# Reading a nanobody interface on a ketopantoate reductase domain

The target is a ketopantoate reductase N-terminal domain-containing protein from Tersicoccus phoenicis; the sequence may cover only one domain.

Target sequence: MPEGMTFKKRKIAVLGAGVIGQVYAARLHEAGADVTLLARGKRLAELQAHGVRYRCEYPGLEERIVPVPVADIAEPFEVDVVLVAVRSQDLRVALEAVARMGKPIVVTLMHLGGQRAELERTVDP

Starting nanobody: QVQLQESGGGLVQAGGSLRLSCAASGRISNILFMGWYRQAPGKERELVATIFDDGLAIYADSVRGRFTIARDNAKNTVYLQMNSLNPEDTAVYYCNALRVDREDGDVDAYWGQGTQVTVSS

Structure prediction before any mutation:
């Protein structure tokens, strides 16, 4: 058989490292996706040191620690899909970050102000 | 591909309840989460609730305690039980699903066509 039947894993970024973004990134990572959580400042340093740590009442009260890859939102980061988990006040930063990602498919996960339509160009039915 | 079909919307008086359903069909393996968004006239689409494949649920603050999301994996259907409805809950409600392909790691998002919920005072 030909050696080379390989499938490229699509790179996914989660943009916005608040609680919602962290949970989505952790769950995507655990499901096998090639996901990187984009963060800045203190949040970036915390995530690099500890991974995503969260506790919820379901399926139990156990703390989950997930070593999601993390990258600086300010650096160029070419991806195929970006999941946007920022609030409307951070939309300008999000637009600048997406501009450094090539032409990713954009999927919004949270409430967005103003320029939502610019970020919701996704492959939907 | 995945098709999502919402049902259960309608007109209800304030204080009432509705149950929305969203049935997924097609290539439904590896759906990581399903959920509901809503969009009121003149407003932006907002997250209402998300449920992951293991039952972990996330709710918007505005609906916590009043809405319950549940997933029936045997039927590939997600339900949104909406109690104590008020006029501010009036919106088109959209089902959403996100699929992760385990082989290539691709993420695909799917949306339903929406179902209208109208809450009269």
């Amino acid at each position: 058989m030909p050696e080379g039947m390989t499938f490229k894993k699509r790179k996914i970024a989660v943009l916005g490292a608040g609680v919602i973004g962290q949970v989505y990134a952790a769950r995507l990572h655990e499901a096998g996706a090639d996901v990187t959580l984009l963060a800045r400042g203190k949040r970036l340093a915390e995530l690099q040191a500890h991974g995503v740590r969260y506790r919820c009442e379901y399926p139990g009260l156990e703390e989950r620690i997930v070593p999601v890859p993390v990258a600086d939102i300010a650096e160029p980061f070419e991806v195929d899909v970006v999941l946007v988990a920022v609030r409307s006040q951070d939309l300008r930063v999000a637009l600048e970050a997406v501009a450094r990602m090539g032409k990713p498919i954009v999927v919004t996960l949270m409430h967005l102000g103003g320029q939502r339509a610019e970020l919701e160009r996704t492959v939907d039915p | 591909q995945v098709q999502l079909q919402e049902s259960g919307g309608g007109l209800v008086q304030a204080g009432g309840s509705l149950r929305l359903s969203c049935a997924a069909s097609g290539r439904i393996s590896n759906i990581l989460f399903m959920g509901w968004y809503r969009q009121a006239p003149g407003k932006e689409r907002e997250l209402v609730a998300t449920i992951f494949d293991d039952g972990l649920a996330i709710y918007a603050d505005s609906v916590r305690g009043r809405f319950t999301i549940a997933r029936d994996n045997a039927k590939n259907t997600v339900y949104l039980q909406m109690n104590s409805l008020n006029p501010e809950d009036t919106a088109v409600y959209y089902c959403n699903a996100l699929r992760v392909d385990r082989e290539d790691g691709d993420v695909d998002a799917y949306w339903g066509q929406g179902t209208q919920v109208t809450v009269s005072s």

The site spans the target's N-terminal segment, including the F7–K9 strand, a helix carrying Y24 and R27, and a loop and helix near the C-terminus. All structures here are computed, and effects on binding are judged from those models rather than measured.

Numbering is sequential along each chain, not by an antibody scheme. Every replacement is in the nanobody, and each variant is compared with the template, the best design so far. The starting nanobody has no reliable predicted pose.

## A109M

What happens when a CDR3 alanine becomes methionine?

Result: The variant is a far better predicted binder and becomes the template. A defined complex appears, with M109 lying against target F7 and their backbones hydrogen-bonded. Alanine could make the same backbone bond, so the longer nonpolar side chain probably helps hold CDR3 beside the target's strand.

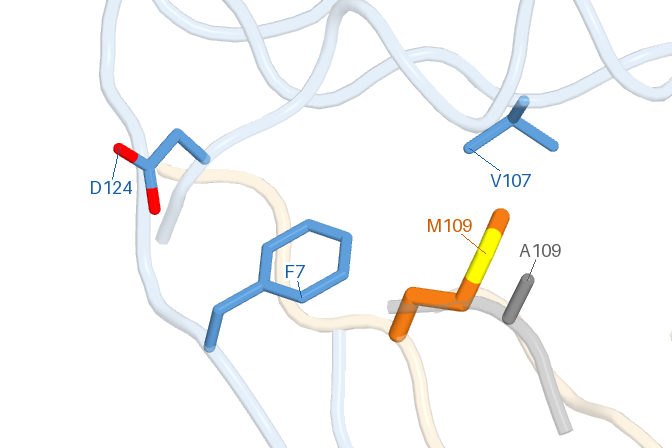
A109M near target F7, V107 and D124, with the old side chain gray, the new one orange and target residues blue. These views use one predicted model apiece and draw its polar contacts as dashes; the description keeps to bonds found in a majority of the models.

## D106E

How does a longer acidic side chain fare in CDR3?

Result: It comes out behind in the prediction. D106 forms salt bridges with target K8 and R10, whereas E106 only grazes target F7, K8 and K9. The pose moves, and the backbone bonds from binder V107 and M109 to the strand disappear. The charge is unchanged, so the added reach may suit this arrangement poorly.

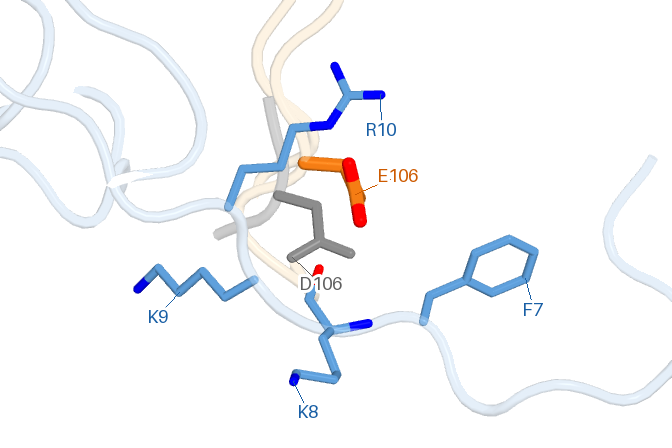
D106E beside target F7, K8, K9 and R10.

## F52H + L56P + D108T

What follows from histidine and proline in CDR2, with threonine in CDR3?

Result: The combination is predicted to be strongly deleterious, and no reliable pose remains. In the template, F52 covers target V23, Y24 and R27, L56 leans on target R27, and D108 touches target K8. Histidine is more polar than phenylalanine, proline constrains the backbone and threonine removes a charge; any could contribute.

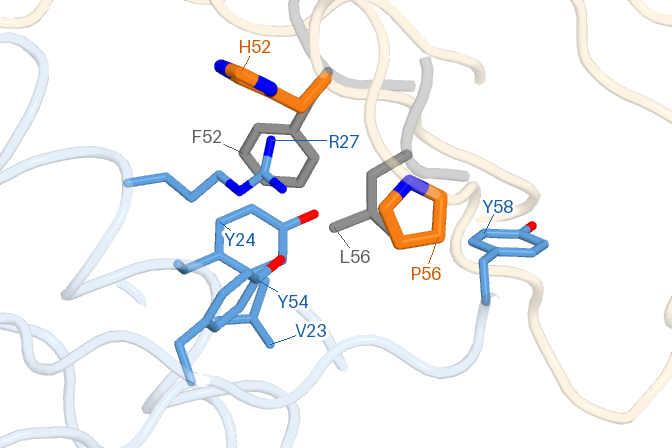
L56P and F52H laid onto the template's pose, near target V23, Y24 and R27.

## R99V

What does exchanging a CDR3 arginine for valine do?

Result: This variant underperforms in silico. Neither residue touches the target consistently, so direct contacts at this position do not explain the outcome. The pose shifts: binder T50 gains contact with target Y24, but binder V100 and R102 lose theirs with target E30–G32. An indirect effect on loop shape is possible.

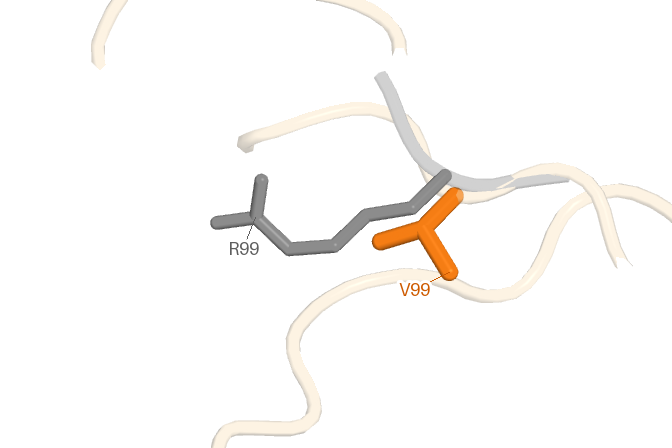
R99V, with no target residue close enough to be drawn.

## L56W + I58L + M109F

How do three exchanges among hydrophobic residues play out?

Result: Together they make a poorer predicted binder. Position 56 trades target R27 for V23, while position 58 stays on target Y24. F109 leaves target F7 for target V81, L83 and V107. Nearby CDR3 residues engage target R10, but contacts with target E30–G32 are lost. No single replacement can be assigned the blame.

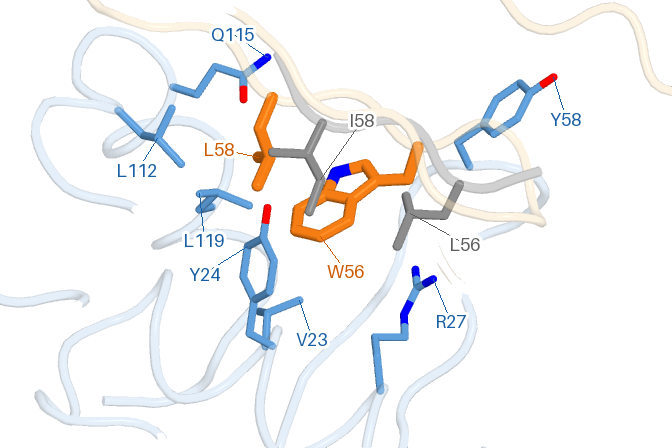
L56W and I58L near target V23, Y24, R27, L112 and L119.

## D54E + D101N + V107L

What comes of three conservative replacements across CDR2 and CDR3?

Result: The variant falls far behind in the prediction, with no dependable pose. In the template, D54 forms a salt bridge with target R27, and D101 has no lasting contact. Binder V107 rests on target I12 and bonds to the backbone of target K9. Lengthening either contacting side chain might disturb the fit, though the effects cannot be separated.

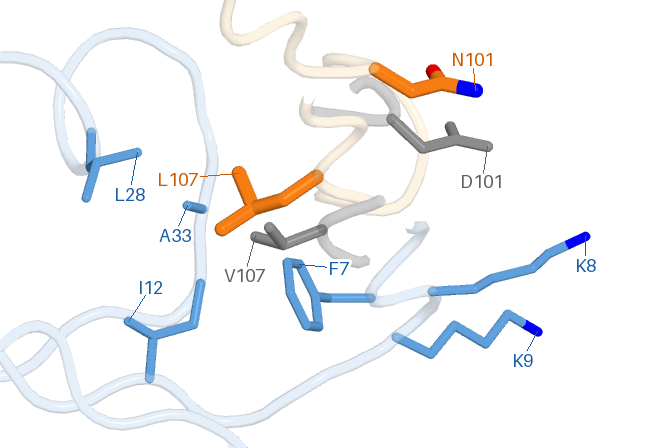
V107L and D101N near target F7, K8, K9, I12, L28 and A33.

## L32Y + I58A + Y110M

What is the effect of one replacement in each CDR?

Result: The set is predicted to be highly deleterious, leaving the binder's placement uncertain. The template's L32 nestles against target R27, L28 and A31, its I58 against target Y24, and its Y110 against target T6. Crowding at 32, lost nonpolar surface at 58 and the missing ring at 110 are all plausible causes.

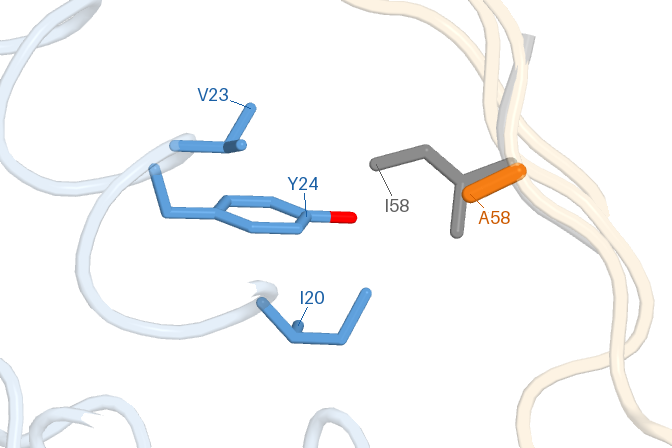
I58A laid onto the template's pose, near target I20, V23 and Y24.

## F52I

How does isoleucine compare with phenylalanine in CDR2?

Result: It is a much poorer predicted binder. F52 spans target V23, Y24 and R27, but I52 meets target Y54 in a shifted pose. Binder F33 and D53 take up contacts on the helix, while framework Y37 and L47 lose target T108 and L109. Hydrophobicity alone seems insufficient; the broad, flat ring probably helps seat the binder.

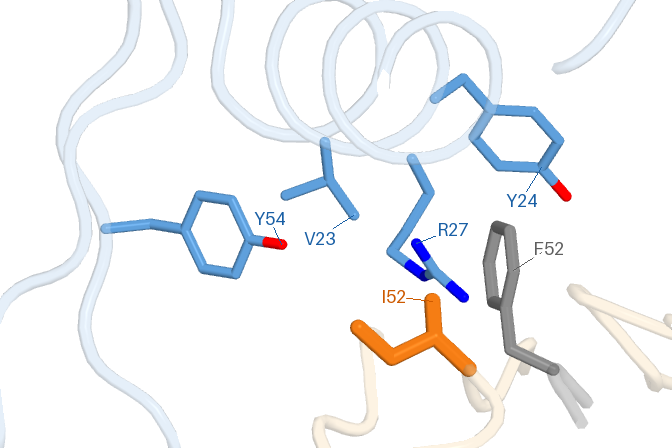
F52I near target V23, Y24, R27 and Y54.

## L56N

What happens when a CDR2 leucine becomes asparagine?

Result: The variant underperforms badly in silico and has no convincing pose. L56 lies against target R27, whose charged tip sits on a largely nonpolar stalk. A shorter, polar amide probably covers that stalk less well.

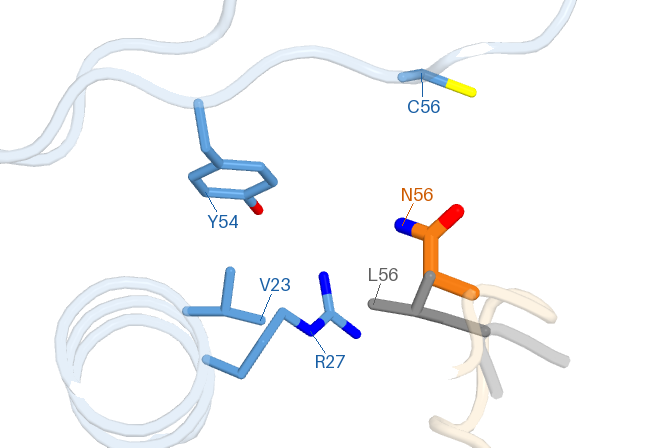
L56N near target V23, R27, Y54 and C56.

## M109I

What does a branched side chain do in place of the CDR3 methionine?

Result: The replacement is predicted to be beneficial, and this variant becomes the template. Position 109 gives up target F7 and contacts target V81. Binder D106 loses its salt bridges, but it and binder V107 now hydrogen-bond to target R10, with which binder D108 forms a salt bridge. The gain may reflect this rearrangement as much as isoleucine's own packing.

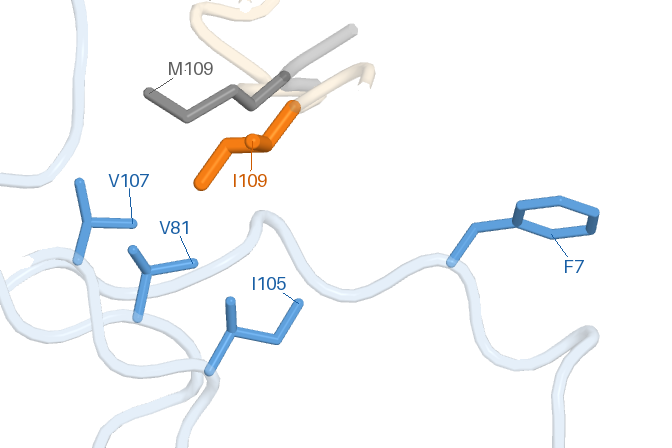
M109I near target F7, V81, I105 and V107.

## V107H

How does histidine fare at this CDR3 valine?

Result: It comes out far behind in the prediction, without a settled pose. Binder V107 sits against target I12 while making a backbone hydrogen bond with target R10. A larger, polar ring probably suits that nonpolar spot poorly.

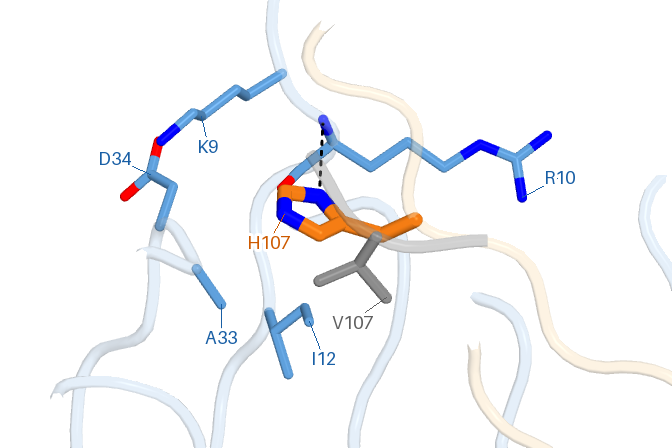
V107H near target K9, R10, I12, A33 and D34.

## D106E + D108E + I109M

What happens when two CDR3 aspartates lengthen and methionine returns?

Result: This variant outperforms the template in silico and takes its place. E106 and E108 form salt bridges with target K8, replacing the aspartates' polar bonds to target R10. M109 leaves target V81 for target F7 and V107, and binder V107 and M109 regain their backbone bonds to target K9 and F7. Binder D104 now hydrogen-bonds to target R10.

D106E is unfavorable on the earlier methionine template, and this variant differs from that attempt only by D108E. The longer acid at 108 therefore appears to help when E106 is present.

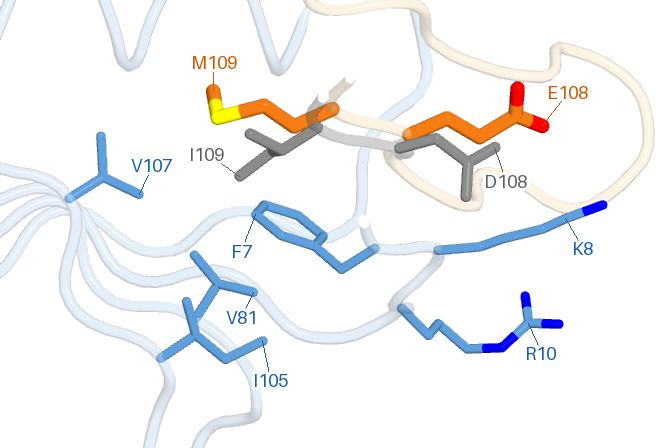
I109M and D108E near target F7, K8, R10, V81 and V107.

## V107W

What does tryptophan do at the same CDR3 valine?

Result: The change is predicted to be strongly deleterious. W107 keeps target I12 and reaches target F7 and V81, but loses valine's backbone bond to target K9. Binder D104 and M109 also lose backbone bonds, and E106 its salt bridge. The bulky ring probably pushes the loop out of alignment.

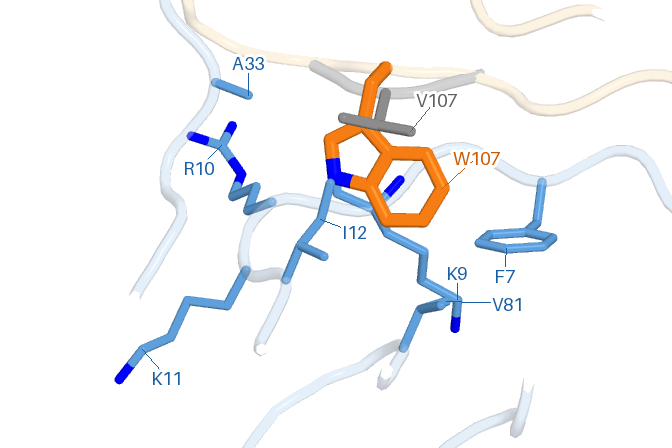
V107W near target F7, K9, R10, I12 and V81.

## L56G + I58F + E106Y

How does glycine combine with two new aromatic residues?

Result: The variant is a far poorer predicted binder. The pose changes, and G56 merely brushes target C56 and Y58 instead of covering R27. Position 58, which in this template contacts target I20, L112 and L119, moves to target V19 and V23. Y106 retains target R10 but loses K8. A new salt bridge from binder D53 to target R27 apparently does not compensate, and the replacements' individual effects are unresolved.

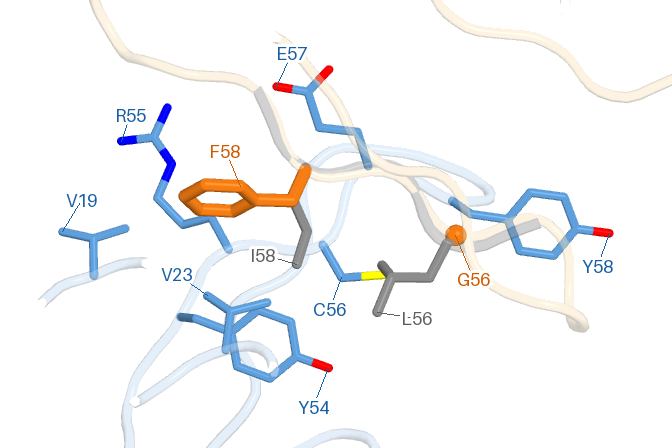
I58F and L56G near target V19, V23, C56 and Y58, with the old binder laid onto the new pose.

## E108Y

What follows when tyrosine replaces a CDR3 glutamate?

Result: The variant lands far behind in the prediction. Y108 still touches target K8 but cannot form glutamate's salt bridge, suggesting that charge matters more here than contact alone.

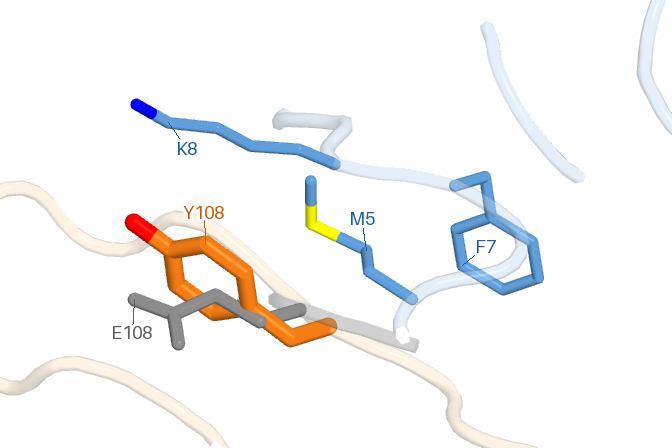
E108Y near target M5, F7 and K8.

## The final design

The best design overall is the D106E + D108E + I109M variant, which differs from the start by D106E + D108E + A109M. It is a far better predicted binder than the start, with a confidently modelled interface.

Final sequence: QVQLQESGGGLVQAGGSLRLSCAASGRISNILFMGWYRQAPGKERELVATIFDDGLAIYADSVRGRFTIARDNAKNTVYLQMNSLNPEDTAVYYCNALRVDREDGEVEMYWGQGTQVTVSS

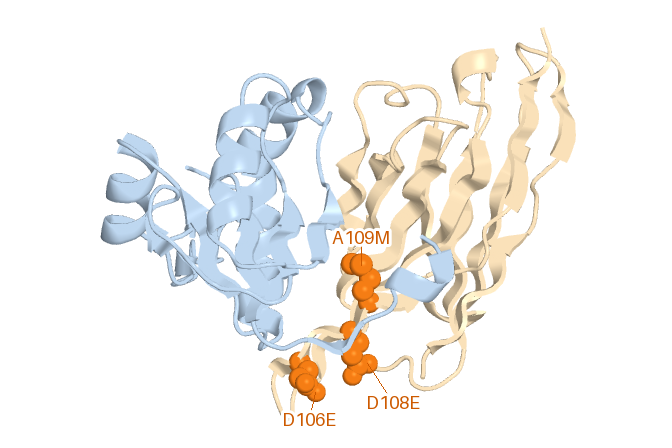
The final complex, with the target pale blue, the binder pale orange and side chains that differ from the start as orange spheres.

## What the predictions favor

Along the target's N-terminal strand, the predictions favor CDR3 backbone pairing with F7 and K9. Binder position 107 suits a compact valine against target I12. Position 109 suits methionine, or isoleucine in a different arrangement. Glutamates at 106 and 108 work as a pair around target K8.

On the target's helix, the models favor aromatic F52 across V23, Y24 and R27, with nonpolar L56 against R27. Binder L32, D54 and I58 add packing and a salt bridge, though none is tested alone. Framework L47, D61 and R64 reach target L112, H111 and E118, respectively, and remain untested.

The predictions argue against bulky rings at binder position 107, losing the ring at 52, asparagine at 56 and tyrosine in place of the acid at 108. Even R99, with no steady target contact, is better kept than changed to valine.